The target is a head-tail connector protein from Limosilactobacillus. Its binding site combines helical surface with neighbouring loops, and the binder is a nanobody.

Target sequence: MADEQQISTEDMLDYLNLDETPENKAVVDVTLKASQSWLQSAINENLSASVLNADDDYITAVKALASAMFYDRTLANGVPLGVKMLITILQGRYDKWPNNQNIKDSDTKPTNSKM

Starting nanobody: QVQLVESGGGLVQAGGSLRLSCAASGRTGFLAAMGWFRQAQGKEREFVATIVTLSDRTYYTNSVKGRFTISRDDATNTVYLQMNSLKPEDTAIYYCAAPGYSGSPDTRTASSYQYWGQGTQVTVSS

In silico complex, binder last:
Amino acid sequence: MADEQQISTEDMLDYLNLDETPENKAVVDVTLKASQSWLQSAINENLSASVLNADDDYITAVKALASAMFYDRTLANGVPLGVKMLITILQGRYDKWPNNQNIKDSDTKPTNSKM
Amino acid sequence: QVQLVESGGGLVQAGGSLRLSCAASGRTGFLAAMGWFRQAQGKEREFVATIVTLSDRTYYTNSVKGRFTISRDDATNTVYLQMNSLKPEDTAIYYCAAPGYSGSPDTRTASSYQYWGQGTQVTVSS
Repeated sequence: MADEQQISTEDMLDYLNLDETPENKAVVDVTLKASQSWLQSAINENLSASVLNADDDYITAVKALASAMFYDRTLANGVPLGVKMLITILQGRYDKWPNNQNIKDSDTKPTNSKM
Repeated sequence: QVQLVESGGGLVQAGGSLRLSCAASGRTGFLAAMGWFRQAQGKEREFVATIVTLSDRTYYTNSVKGRFTISRDDATNTVYLQMNSLKPEDTAIYYCAAPGYSGSPDTRTASSYQYWGQGTQVTVSS
């Protein structure tokens, strides 16, 4: 069984090689939470945090997106390509999650009905 | 600061179609999502559709699924809502919304969105 992993603000500060000042903690905390939240929505909003935090590709995507947003809050240079590639992989992995628990998943999942 | 401007509303007969547009301007570099909400007279604002910009994954309220399609043009920071098979109960003011940088995880909840347009009226006659 895969180990559940949850990125803390302190872990992210270490990843970014930043001092643990109140200012750095505040910015990193907000950026990390936002990255986790929007990646969940990008992959599948029905996933629980425990499922995602056990997935190393998700954790890698969170670190990469949070890093990009820390140094470029508006992402003026766009979302990193590596993050987009990980999202595609994760979408494929979790496309039907948790479909086996609910026959009505077609009512809650996006269709490929783009204009 | 982000400014959102809706357009494309109007009067249409039941069964008809409308396309709403929402142009984002200002400091718009990254918007995690863009969504549509609507408010009928005397009712609370309700979720219609959201597109997550990281992946273009879309979410819809059940009453519009199969009839409405949300889409996005990244080059112009514009989101569209194609509304087909319109019904009188779709009559409402339609609002475009976008989250802030410290956004909430819930794409379907109005409180997750910091920026709002002024709305465009859609009226569907029977």

Numbering runs sequentially along each chain, without an antibody scheme. The nanobody's CDR1 loop reaches target Thr74 and Leu75, CDR2 lies along target Ser41 to Glu45, and both join CDR3 around target Trp38.

All structures and outcomes here are computed rather than measured, so real binding may differ. Each candidate carries substitutions in the best nanobody so far, called the template.

## Candidate 1

Leucine goes in place of Asp56, which has no steady partner, and methionine in place of Tyr59, which hydrogen-bonds to the backbone of target Ser41 and Glu45. The predicted effect on affinity is strongly detrimental. No reliable complex emerges. Methionine cannot reproduce the tyrosine's hydrogen bonds, though either substitution could be responsible.

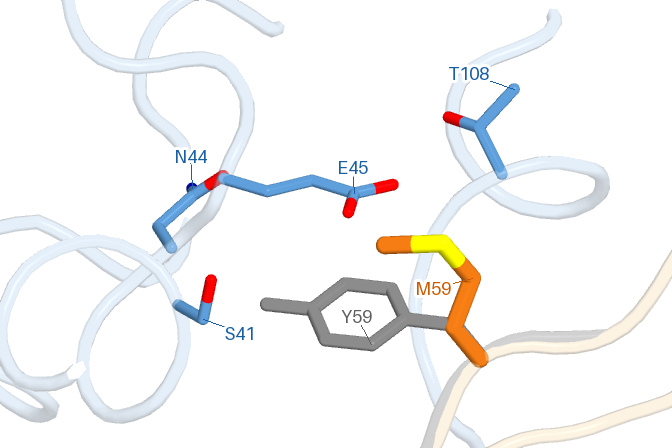
Methionine (orange) in place of Tyr59 (gray), overlaid on the template's pose near target Ser41 and Glu45 (blue). Each close-up shows one of several predicted models, with close polar atoms joined by dashes; the discussion ignores those that don't recur across predictions.

## Candidate 2

This candidate has leucine in place of Phe30 and isoleucine in place of Asp56. Phe30 rests against target Leu75 and Val79 and shares a backbone hydrogen bond with Thr74. Predicted affinity stands far below the template's. The binding geometry is uncertain; lost aromatic packing or a disturbed CDR2 turn might be the cause.

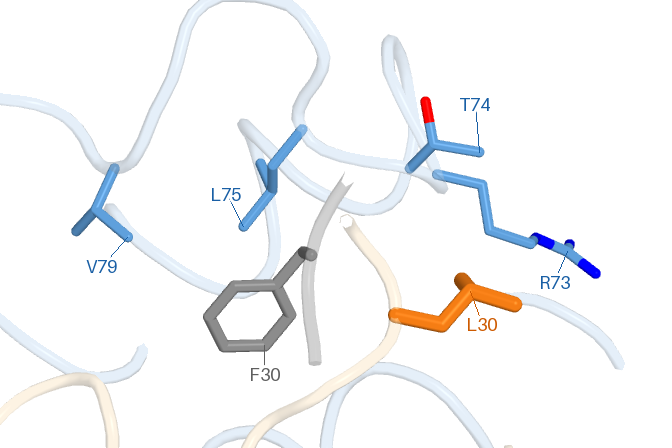
Leucine in place of Phe30, overlaid near target Thr74, Leu75 and Val79.

## Candidate 3

Arginine goes in place of Ser55, which hydrogen-bonds to target Ala42's backbone, and aspartate in place of Tyr101, which lies against target Arg73 and Thr74. Modelled binding is severely impaired. There are no dependable contacts to inspect, but either new charge may be costly to bury.

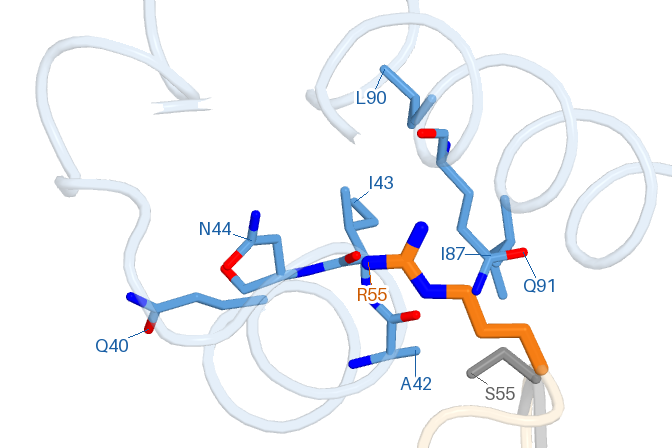
Arginine in place of Ser55, overlaid near target Ala42, Ile87 and Gln91.

## Candidate 4

Phenylalanine goes in place of Leu54, and glycine in place of Ser104. Leu54 nestles among target Trp38, Leu39, Ala42, Val79 and Ile87, while Ser104 grazes target Ser37 and Trp38. Predicted recognition is much poorer than in the template. The nanobody finds no convincing position, perhaps because the ring crowds the hydrophobic pocket or glycine loosens CDR3.

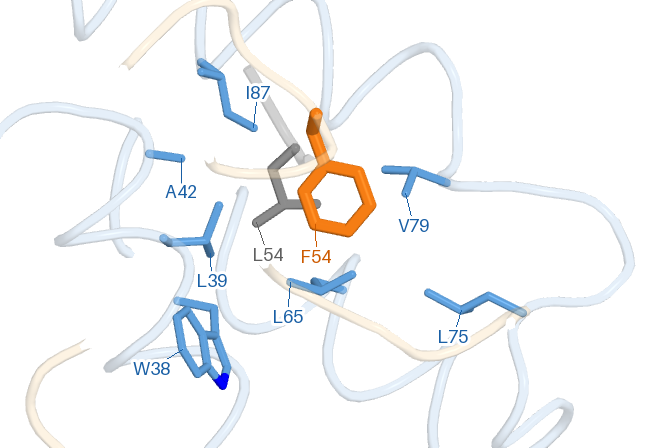
Phenylalanine in place of Leu54, overlaid among target Trp38, Val79 and Ile87.

## Candidate 5

Valine goes in place of Leu54 in that pocket, and arginine in place of Tyr101 beside target Arg73 and Thr74. The computed effect on binding is strongly negative. With no trustworthy structure, we can only suggest that valine underfills the pocket or that the two arginines repel.

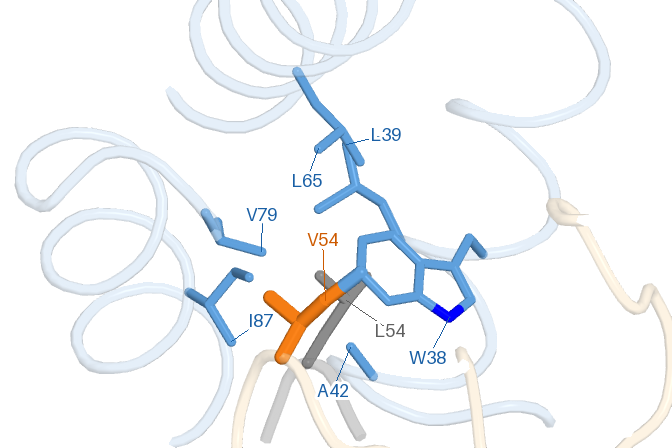
Valine in place of Leu54, among target Trp38, Ala42 and Ile87.

## Candidate 6

Isoleucine goes in place of Pro99, which contacts target Trp38, and phenylalanine in place of Tyr101, which contacts target Arg73 and Thr74. The expected effect on affinity is beneficial, and both substitutions enter the template.

Ile99 keeps the contact with target Trp38. Phe101 now sits against target Trp38, Met69 and Leu75, and its backbone hydrogen-bonds to that tryptophan. Without a hydroxyl, the ring may suit this nonpolar patch better, although the two substitutions' contributions cannot be separated.

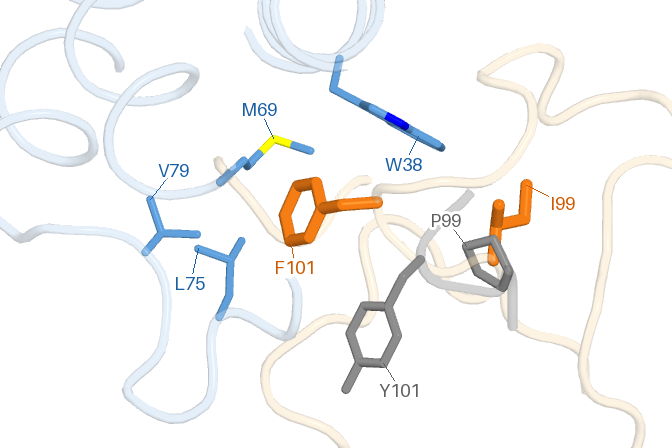
Isoleucine in place of Pro99 and phenylalanine in place of Tyr101, with the earlier binder overlaid, near target Trp38, Met69 and Leu75.

## Candidate 7

The sole substitution is tyrosine in place of Leu54, in the pocket lined by target Trp38, Val79 and Ile87. Predicted affinity falls far below the template's. No credible complex forms in the model. This time position 54 alone is responsible, and the results with phenylalanine and valine are consistent with a pocket fitted to leucine's size and shape.

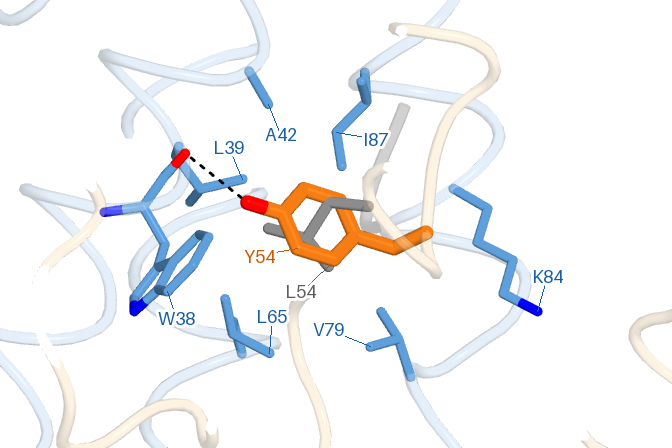
Tyrosine in place of Leu54, among target Trp38, Val79 and Ile87.

## Candidate 8

Leucine goes in place of Tyr59, the hydrogen-bonding partner of target Ser41 and Glu45. Binding is predicted to be impaired. Leu59 merely brushes target Glu45, while binder Val52 and Arg57 lose their packing against target Ser41 and Asn44, respectively. The missing hydrogen bonds probably help seat CDR2 as a whole.

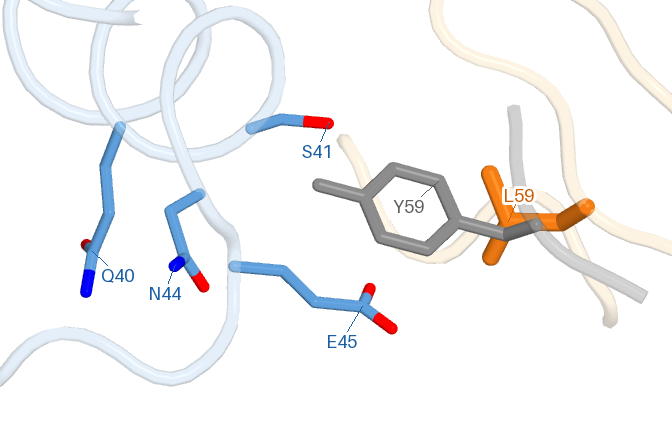
Leucine in place of Tyr59, beside target Ser41, Asn44 and Glu45.

## Candidate 9

Methionine goes in place of Phe30, which now rests on target Thr74 and Leu75, and isoleucine in place of Val52, which meets target Ser41 and Ala42. Modelled recognition improves over the template, and both are carried forward.

Met30 retains only target Thr74, Ile52 keeps valine's partners, and binder Arg27 gains a hydrogen bond to target Thr74. Isoleucine's extra carbon may fill space against the helix, but neither substitution is tested alone.

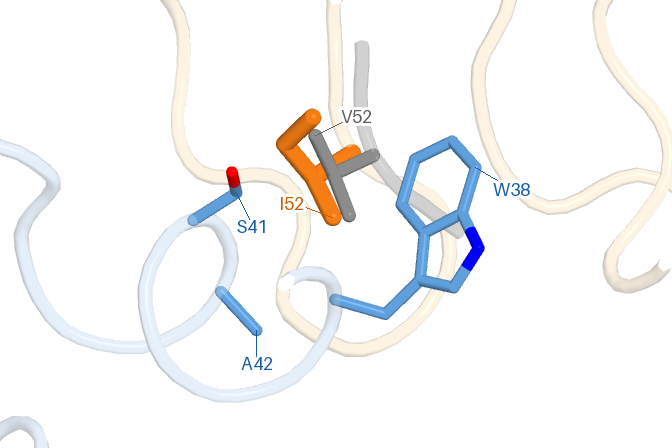
Isoleucine in place of Val52, beside target Trp38, Ser41 and Ala42.

## Candidate 10

Valine goes in place of both Ser102, which skims target Arg73, and Arg108, which forms a salt bridge with target Glu45. The predicted effect on binding is strongly negative. The nanobody shifts: Val102 reaches target Val30, Val108 has no stable partner, and Tyr59 loses its hydrogen bond to target Glu45. Removing the salt bridge plausibly unfastens this edge, though Val102 may contribute.

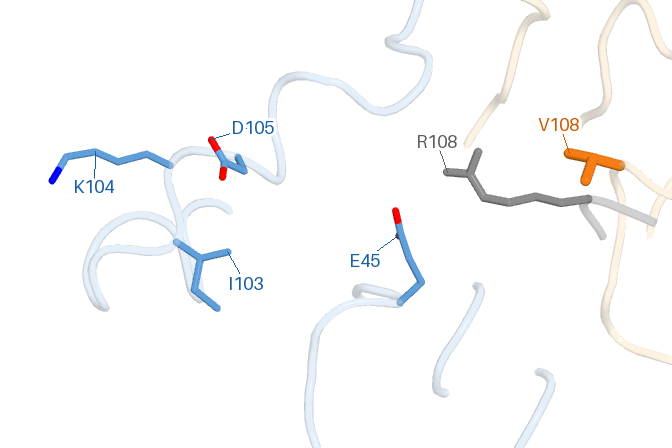
Valine in place of Arg108, near target Glu45, Lys104 and Asp105.

## Candidate 11

Threonine goes in place of Ser55, which bonds to target Ala42, and aspartate in place of Arg108, the partner of target Glu45. The computed effect on affinity is severely detrimental. The interface cannot be reliably placed. Aspartate could repel the glutamate, and threonine's added methyl could crowd its surroundings.

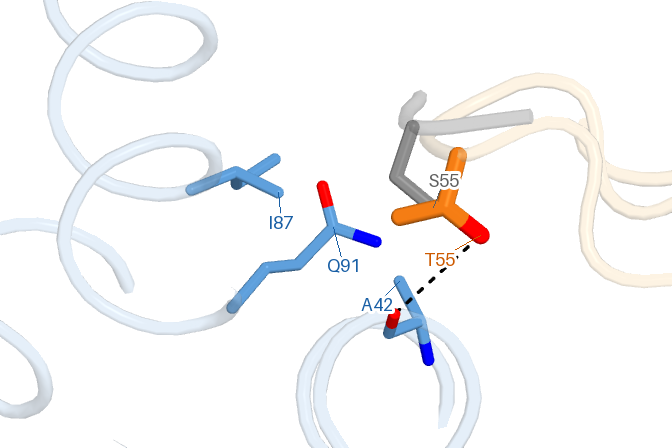
Threonine in place of Ser55, near target Ala42, Ile87 and Gln91.

## Candidate 12

Alanine goes in place of Gly29, which lightly touches target Leu75. Predicted affinity stands about level with the template's, and glycine stays. Ala29 only grazes target Thr74, Leu75 and Ala76, so its methyl probably buries too little surface to matter.

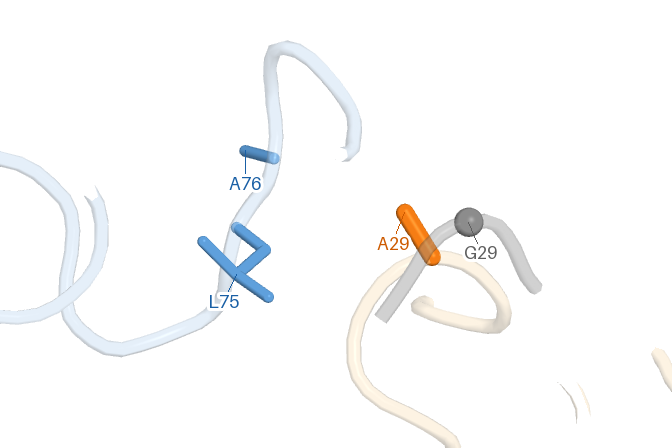
Alanine in place of Gly29, beside target Leu75 and Ala76.

## Candidate 13

Arginine goes in place of Tyr59, which lies against target Ser41 and Glu45 and bonds to their backbones. Modelled binding is essentially unchanged, so the template keeps tyrosine. Arg59 preserves the hydrogen bond to target Ser41 and trades the other for a salt bridge with Glu45. Unlike leucine or methionine, it offers polar contacts that apparently compensate.

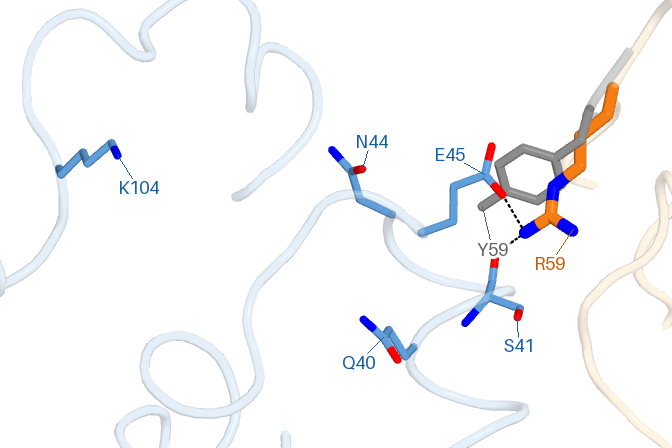
Arginine in place of Tyr59, beside target Ser41 and Glu45.

## Candidate 14

Serine goes in place of Ile52, which covers target Ser41 and Ala42, and glycine in place of Arg57, which runs along target Ala42 to Asn44 and pairs with Asp95. Expected recognition is far poorer than in the template. No well-defined complex results, plausibly because shortening both side chains strips CDR2 of packing and a salt bridge.

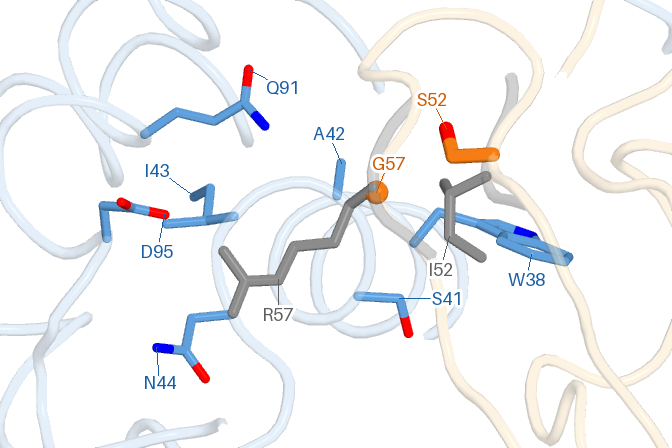
Serine in place of Ile52 and glycine in place of Arg57, overlaid near target Ser41, Ala42 and Asp95.

## Candidate 15

Proline goes in place of Ala32, which rests on target Trp38. The predicted effect on binding is negative. Pro32 keeps that contact and binder Met30 gains others, but binder Phe101 and Arg27 lose their hydrogen bonds to target Trp38 and Thr74, respectively. Proline's bulk or rigidity may disturb how the loops fit around the tryptophan.

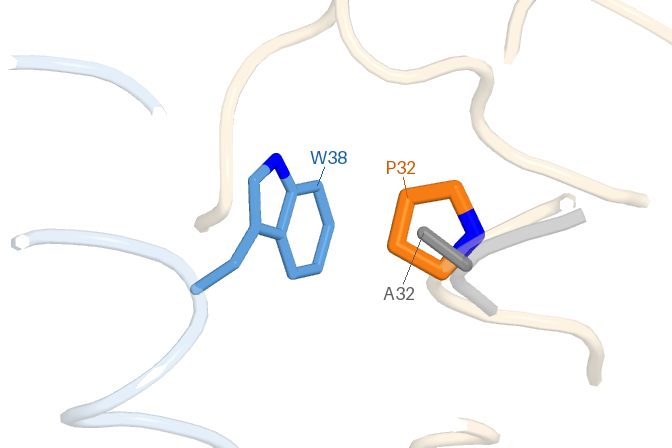
Proline in place of Ala32, beside target Trp38.

## Candidate 16

Proline in place of Ala32, against target Trp38, now accompanies asparagine in place of Ser55, against target Ala42. The expected effect on affinity is detrimental. Asn55 keeps serine's contacts, reaches target Ile87 and hydrogen-bonds to target Gln91, while binder Arg57 loses some packing. The added contacts apparently do not offset the proline.

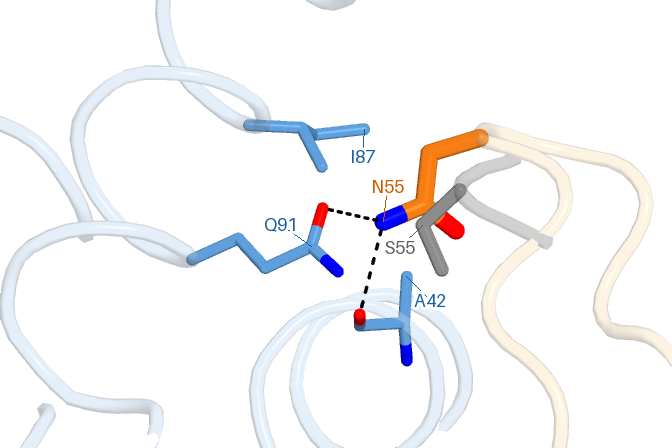
Asparagine in place of Ser55, beside target Ala42, Ile87 and Gln91.

## Candidate 17

Glycine goes in place of Ala32, removing the methyl next to target Trp38. Predicted affinity stands above the template's, and the substitution is kept.

Gly32 itself scarcely meets the tryptophan. However, binder Phe101 gains packing against target Met69 and a backbone hydrogen bond to Arg73, and binder Ser55 gains one to target Gln91, while some contacts elsewhere lapse. Given proline's opposite effect, extra room or flexibility here probably lets neighbouring loops settle.

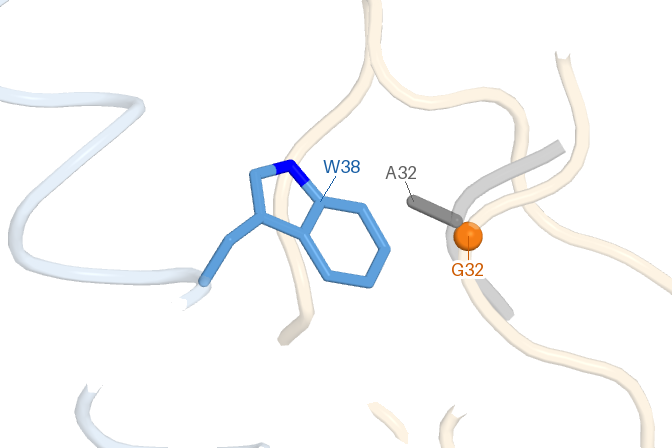
Glycine in place of Ala32, beside target Trp38.

## What the predictions favor

Candidate 17 is the best overall and is predicted to bind far better than the start. It carries Met30, Gly32, Ile52, Ile99 and Phe101.

Final nanobody: QVQLVESGGGLVQAGGSLRLSCAASGRTGMLGAMGWFRQAQGKEREFVATIITLSDRTYYTNSVKGRFTISRDDATNTVYLQMNSLKPEDTAIYYCAAIGFSGSPDTRTASSYQYWGQGTQVTVSS

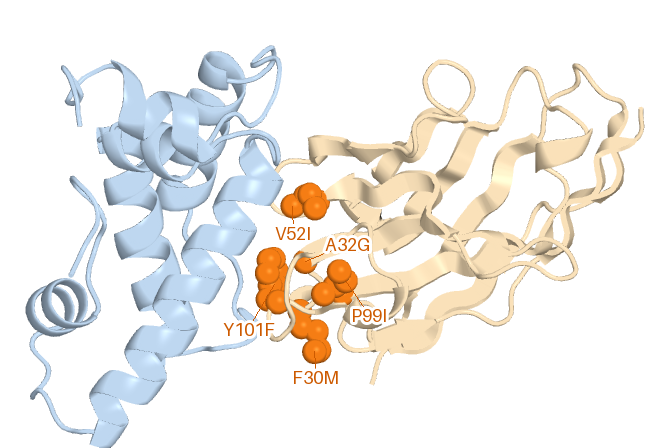
The final complex, with the target pale blue, the binder pale orange and the substituted side chains as orange spheres.

The predictions favor a closely fitted hydrophobic core around target Trp38. The binder supplies leucine at 54 for the pocket, isoleucines at 52 and 99 against the helix, and phenylalanine at 101 toward target Met69 and Leu75, with glycine at 32 alongside. Of these, only the preferences at 32 and 54 rest on single substitutions.

Around that core, they favor polar anchors on the binder: Ser55 for the backbone of target Ala42, Arg57 for target Asp95, tyrosine or arginine at 59 for target Ser41 and Glu45, and Arg108 for that same glutamate. They argue against tyrosine at 54, leucine at 59 and proline at 32. Paired substitutions also warn, less certainly, against otherwise resizing Leu54, putting a charge at 101, making 56 hydrophobic, or removing the arginines at 57 and 108.